# Reshaping a helical minibinder against a BlaI/MecI/CopY regulator

A phenylalanine at the end of a helix, with a second just beyond it in a loop, marks the binding site on this bacterial BlaI/MecI/CopY family transcriptional regulator. The rest of the largely helical site mixes aliphatic side chains with charged ones, many of them arginines. The binder has 94 residues and meets the target with three helices.

Target sequence: MTEKPKINELTRRERQIIEVIYRLGRATAVEVVDSLPGKPNNATIRTILGVLEEKGYLRHETVKGRYIYYPTIPLYQARRTALNHVLETFFKGSEASAVISILKKSDAKLTKEDVEMILELINKSRKEGR

Starting binder: SEFKEAKQLLLEIIIVRKLLYRKYQKLVASGEDPKIIKEHENALDFLGDEKKPLVESVARFMGIKDKKDIKKLENFFDSLADKTVAEYDAAMNN

All structures and effects on binding described here come from computational prediction, and none from measurement. Each round applies several swaps together to the running best, initially the starting binder, and compares the result with it.

## 1. Q8K + H40K + L80K

These three lysines are predicted to be tolerated, and the running best is unchanged. On binder helix 1, K8 keeps the glutamine's hydrogen bond to target S106 and adds backbone bonds. K40, on helix 2, rests against target F90 as the histidine did. On helix 3, K80 trades packing on target K109 and L110 for a salt bridge to D114. Lost nonpolar contacts with target V115 may offset the polar gains.

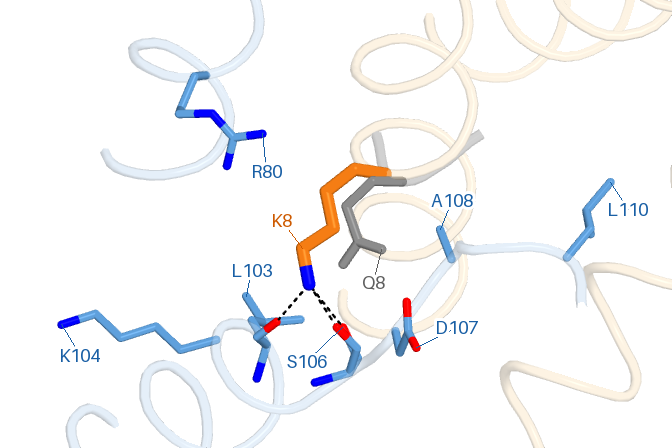
Q8K near target L103, S106 and A108, with the old side chain in gray, the new one in orange and target residues in blue. These views use one predicted model apiece and draw its polar contacts as dashes; a bond that most other predictions lack is treated as absent in the text.

## 2. E5F + E39R + E50Q

The variant scores level with the running best and is not kept. F5, on helix 1, still lies against target Y76 but cannot form the glutamate's salt bridge to R80. On helix 2, Q50 gives up a bridge to target R79, while position 39 only grazes F90 with either charge. Neither bridge appears indispensable.

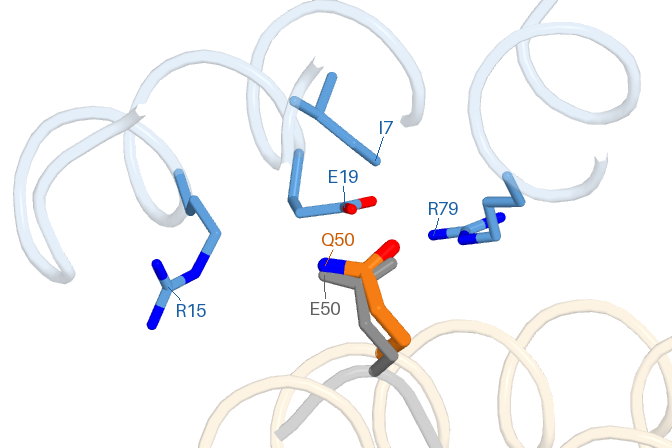
E50Q with target R15, E19 and R79.

## 3. H40D + D69F + Y88L

This set is predicted to be severely damaging and is discarded. The variant cannot be placed on the target with confidence, so its contacts are unknown. Previously, binder H40 touched target F90, D69 paired with R126 and packed on I122, and Y88 covered A98 and I102. Losing several widely spaced supports at once could explain the fall, but no single swap can be blamed.

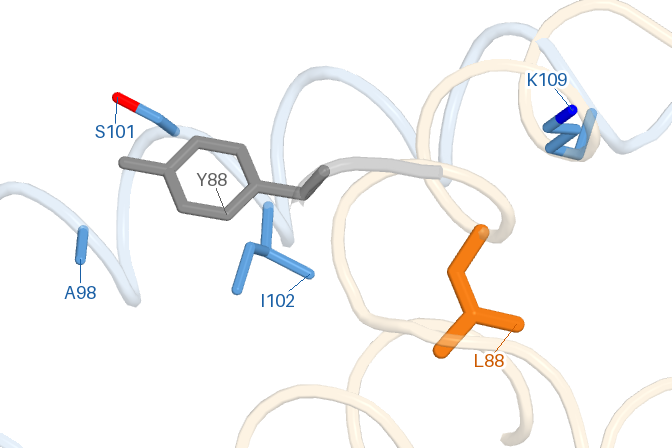
Y88L near target A98 and I102, with the variant laid onto the earlier design's pose.

## 4. E12Q + I13E + Y88E

The predicted effect is neutral, so the starting binder stays. On helix 1, Q12 replaces a salt bridge to target R80 with hydrogen bonds to R80 and D107, and E13 retains contact with L83 while pairing with R79. E88 leaves target A98 but keeps I102 and bridges to K105. These positions seem to border both nonpolar and basic surface, where a glutamate can offer its methylenes and its charge.

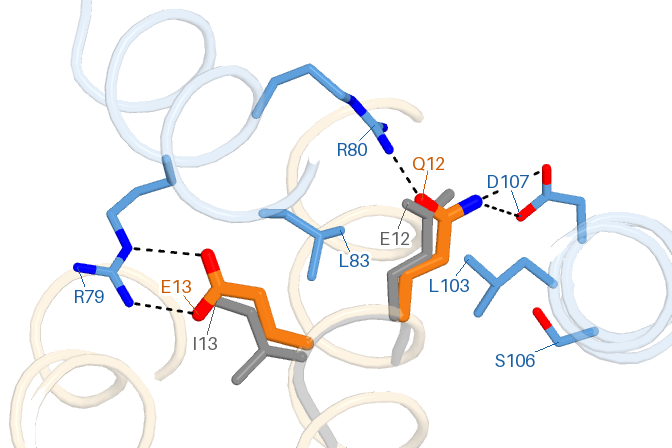
E12Q and I13E among target R79, R80, L83 and D107.

## 5. Q8Y + L20I + E87M

Scoring about the same as the running best, this variant is set aside. Y8 exchanges the hydrogen bond to target S106 for packing on L110. I20, on helix 1, meets target F90 and F91 just as leucine did, as suits a similar hydrophobic side chain. M87, on helix 3, loses the salt bridge to target K109 with no evident penalty.

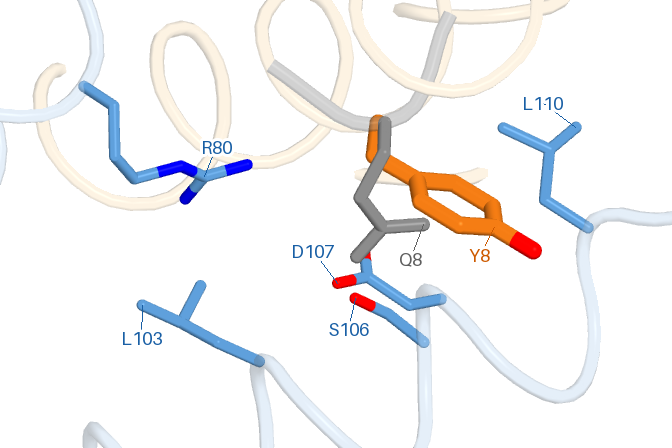
Q8Y beside target S106, D107 and L110.

## 6. E5Y + E50D + E87D

All three together are predicted to be tolerated, without displacing the running best. Y5 spreads over target I73, Y76 and Q77 at the expense of the R80 salt bridge. D50 still pairs with target R79 but sits close to acidic E19. D87, one methylene shorter than glutamate, has no stable partner, again suggesting that the bridge to target K109 contributes little.

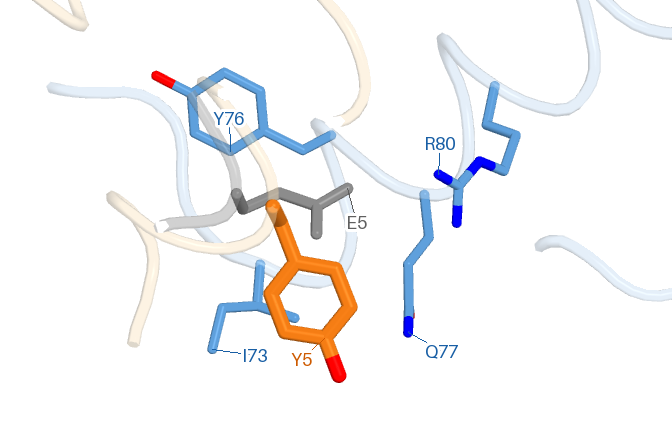
E5Y with target I73, Y76, Q77 and R80.

## 7. L11P + F46K + L54F

The variant scores far below the running best and is dropped. Binder F46, on helix 2, had nestled among target I7, R15, A82 and V86, whereas K46 makes no lasting contact. P11 touches target A108 instead of S106 and L110, and proline probably distorts helix 1. F54 keeps target R79 and adds Y76. The vacated aromatic site and the proline are both plausible causes.

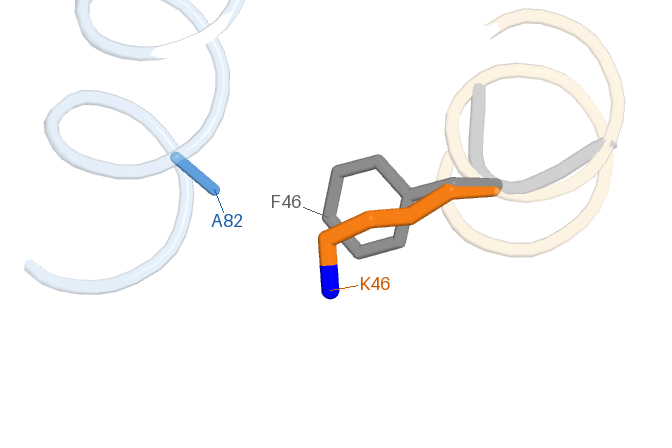
F46K near target A82, with the old binder laid onto the new pose.

## 8. K23E + P53N + L80K

This combination is predicted to be advantageous and becomes the running best. K80 again bridges to target D114. N53 keeps contact with target E19, loses R79, and removes a proline from helix 2, which may steady that helix. The contacts do not explain any benefit from E23, on helix 1: it loses a backbone hydrogen bond to target F90, and its salt bridge to E95 becomes a like-charge encounter. Since L80K brought no net gain in round 1, proline removal is an appealing explanation, though it is not isolated.

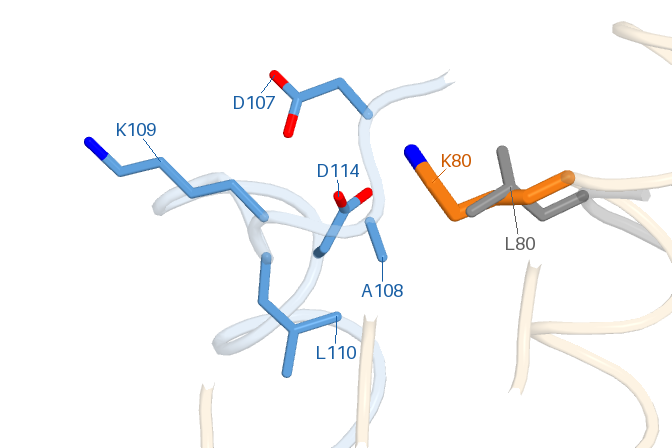
L80K with target K109, L110 and D114.

## 9. K7S + L9R + Y88F

Heavy damage is predicted for these swaps, and none is retained. Binder L9 lay against target Y76 and R80. R9 gains a hydrogen bond to the Y76 backbone but brings positive charge close to R80. S7 still touches target L110, and F88 preserves the tyrosine's packing on A98 and I102. Repulsion at position 9 is therefore the likeliest cause.

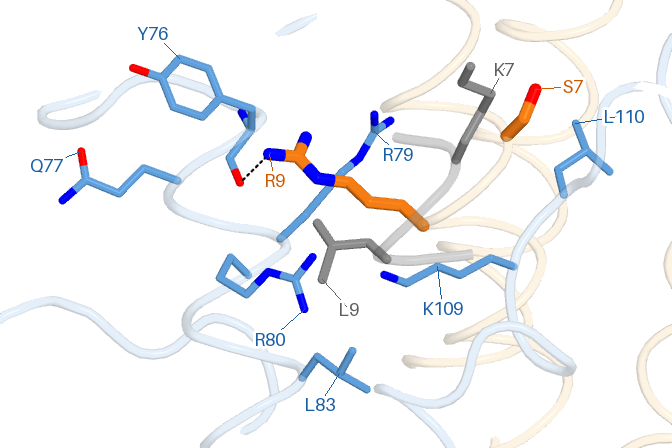
L9R and K7S, with target Y76, R80 and L110.

## 10. Q8K + S57D + K72I

Scoring above the running best, this variant takes its place. On helix 2, S57 hardly reached the target, whereas D57 forms salt bridges to target R23 and R79 and a hydrogen bond to Y76. On helix 3, I72 extends the lysine's contact with target L121 to I122, matching an aliphatic side chain to aliphatic surface. K8 shifts from target A108 to D107. The aspartate offers the clearest rationale, although the gain belongs to the three together.

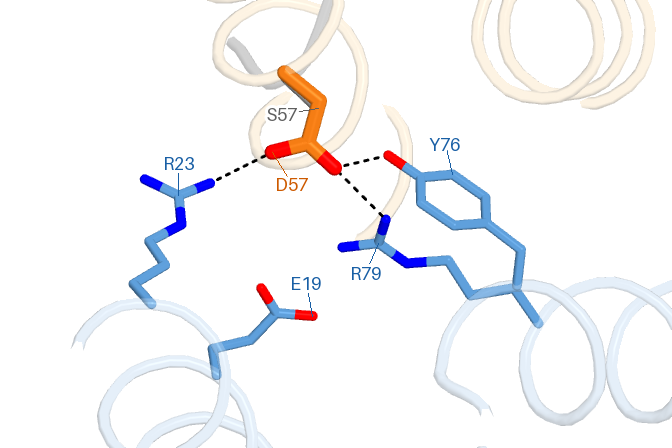
S57D among target R23, Y76 and R79.

## 11. A6I + A43F + E87Y

The larger side chains are predicted to be damaging and are not adopted. I6, on helix 1, loses the alanine's contact with target Y76, and Y87 gives up the K109 bridge to brush K105. On helix 2, A43 touched only target F90, while F43 also reaches N8, H85 and V86. Because position 87 has accepted other swaps, crowding at 6 or 43 is a reasonable suspicion, though the contacts do not establish it.

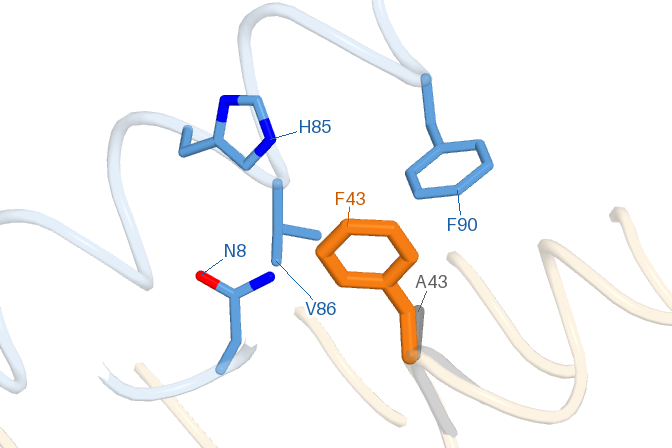
A43F against target N8, H85, V86 and F90.

## 12. E12D + L47P + E50D

This variant falls below the running best, which stands. D12 keeps the bridge to target R80 and gains a hydrogen bond to S106, but no longer packs on L83. D50 preserves the pairing with target R79. L47 only skimmed target L83 and V86, yet P47 may disturb helix 2, consistent with neighboring binder F46 losing contact with target I7 and N8.

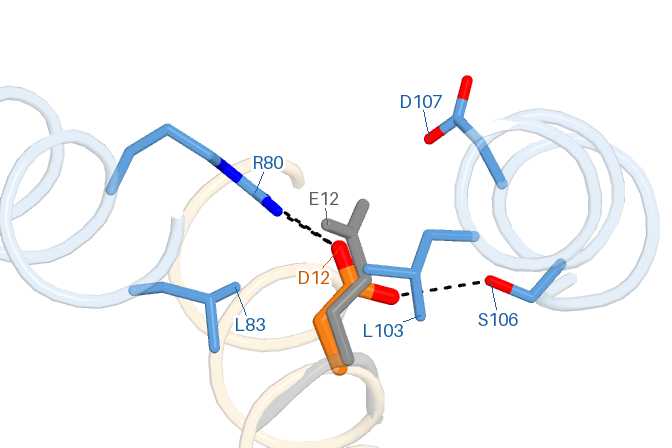
E12D with target R80, L83, L103 and S106.

## 13. E5R + A6R + F46M

The prediction is for a damaging effect, so the swaps are left behind. R5 stays on target Y76 but loses the R80 bridge, and R6 leaves Y76 and approaches the like charge of R79. M46 retains target N8 and R15 but loses the phenylalanine's contacts with I7, A82 and V86. Both the added positive charge and the poorer filling of this hydrophobic site may contribute.

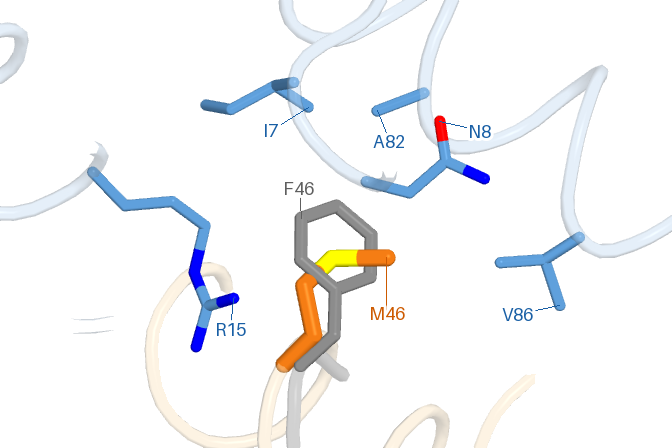
F46M among target I7, N8, R15, A82 and V86.

## 14. E2Q + L20A + E87H

These swaps are predicted to be tolerated, and the running best holds. Q2, at the start of helix 1, touches target Y76 as the glutamate did, while H87 loses the K109 bridge. A20 keeps target F90 but no longer reaches F91, which binder E23 now contacts. Position 20 apparently does not require a large side chain.

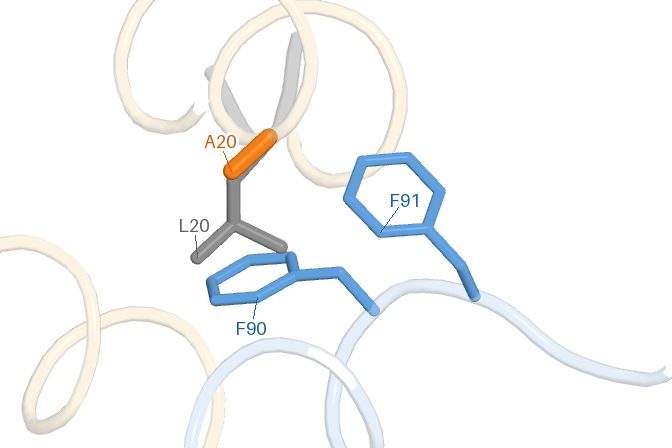
L20A beside target F90 and F91.

## 15. E56R + T84M + E87Q

No appreciable change is predicted, and nothing is carried forward. On helix 2, R56 turns a salt bridge with target R23 into a like-charge approach, and binder D57 also loses its bridge to R23. On helix 3, M84 adds target K105 and K109 to the threonine's contacts with I102 and S106, while Q87 makes only glancing contact. Either the extra packing compensates or the R23 bridges matter little.

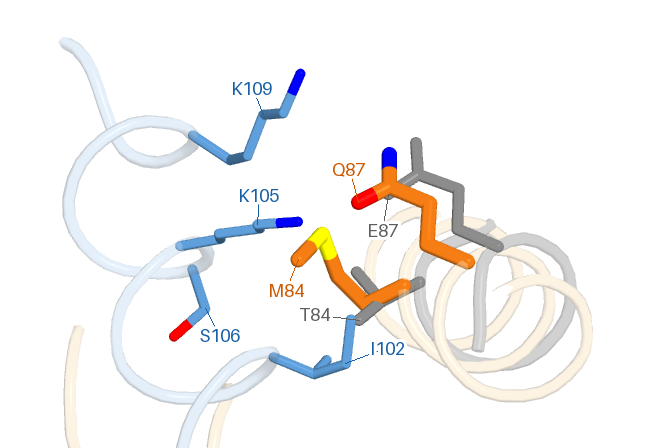
T84M and E87Q with target I102, K105, S106 and K109.

## 16. E12D + I13N + T84L

The variant scores on a par with the running best and is not taken up. D12 again pairs with target R80 and hydrogen bonds to S106. N13 largely withdraws from target L83, and L84 keeps S106 but loses I102. With E12D tolerated here and E50D in round 6, the proline becomes the most plausible cause of the decline in round 12.

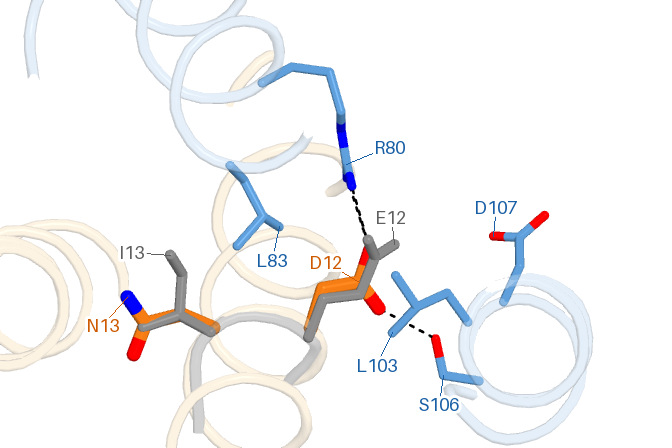
E12D and I13N near target R80, L83 and S106.

## 17. E50R + K68E + F76W

Together these are predicted to be damaging, leaving the running best in place. R50 gains a salt bridge to target E19 but now faces the like charge of its former partner, R79. On helix 3, E68 turns a faint contact with target R130 into a salt bridge, and W76 adds L110 to the phenylalanine's contacts with D114, M117 and I118. As glutamine and aspartate were tolerated at position 50, repulsion from R79 is a reasonable inference, although the tryptophan's bulk cannot be excluded.

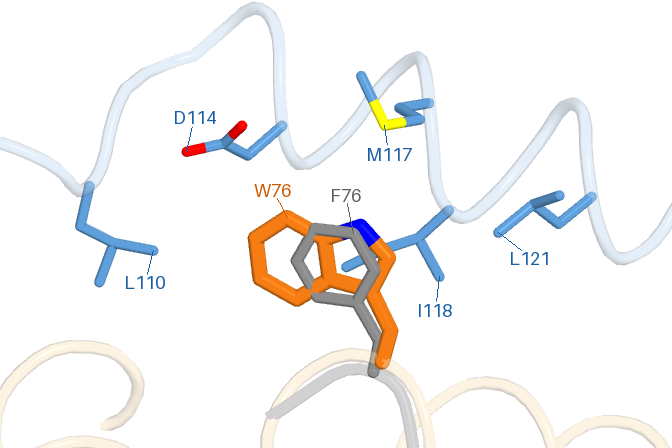
F76W against target L110, D114, M117 and I118.

## The best design and what the target favors

The best design overall comes from round 10 and carries Q8K + K23E + P53N + S57D + K72I + L80K. It scores above the starting binder and has a confidently predicted interface.

Final binder: SEFKEAKKLLLEIIIVRKLLYREYQKLVASGEDPKIIKEHENALDFLGDEKKNLVEDVARFMGIKDKKDIKILENFFDSKADKTVAEYDAAMNN

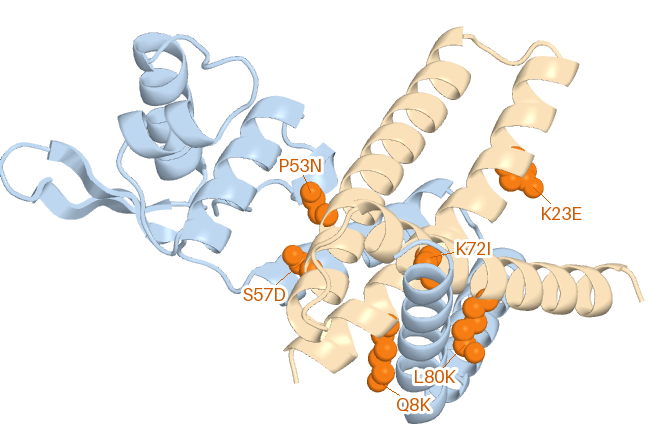
The whole final complex, with the target in pale blue, the binder in pale orange and the side chains that differ from the start as orange spheres.

The predictions favor a broad hydrophobic interface. Binder F46 lies among target I7, A82 and V86, and both variants lacking its ring score lower. Binder I15, V16 and L19, never swapped, cover the nonpolar surface of target L83, L87, F91, V99 and L103. Binder M62, I64, I72, L73 and F76 line the target helix bearing I118 and I122.

Around target Y76, R79 and R80, the predictions favor acidic or neutral side chains: leucine at binder position 9, small alanine at 6, and carboxylates at 50 and 57. The best design also pairs binder K80 with target D114 and retains D69 opposite R126. Binder positions 8, 13, 20, 84 and 87 appear permissive.

The features to avoid are arginine facing target R79 or R80, proline within the binder's helices, and possibly extra bulk at binder positions 6 and 43. Additional contacts alone do not ensure better predicted binding. Because every swap is tested alongside others, these preferences remain inferences.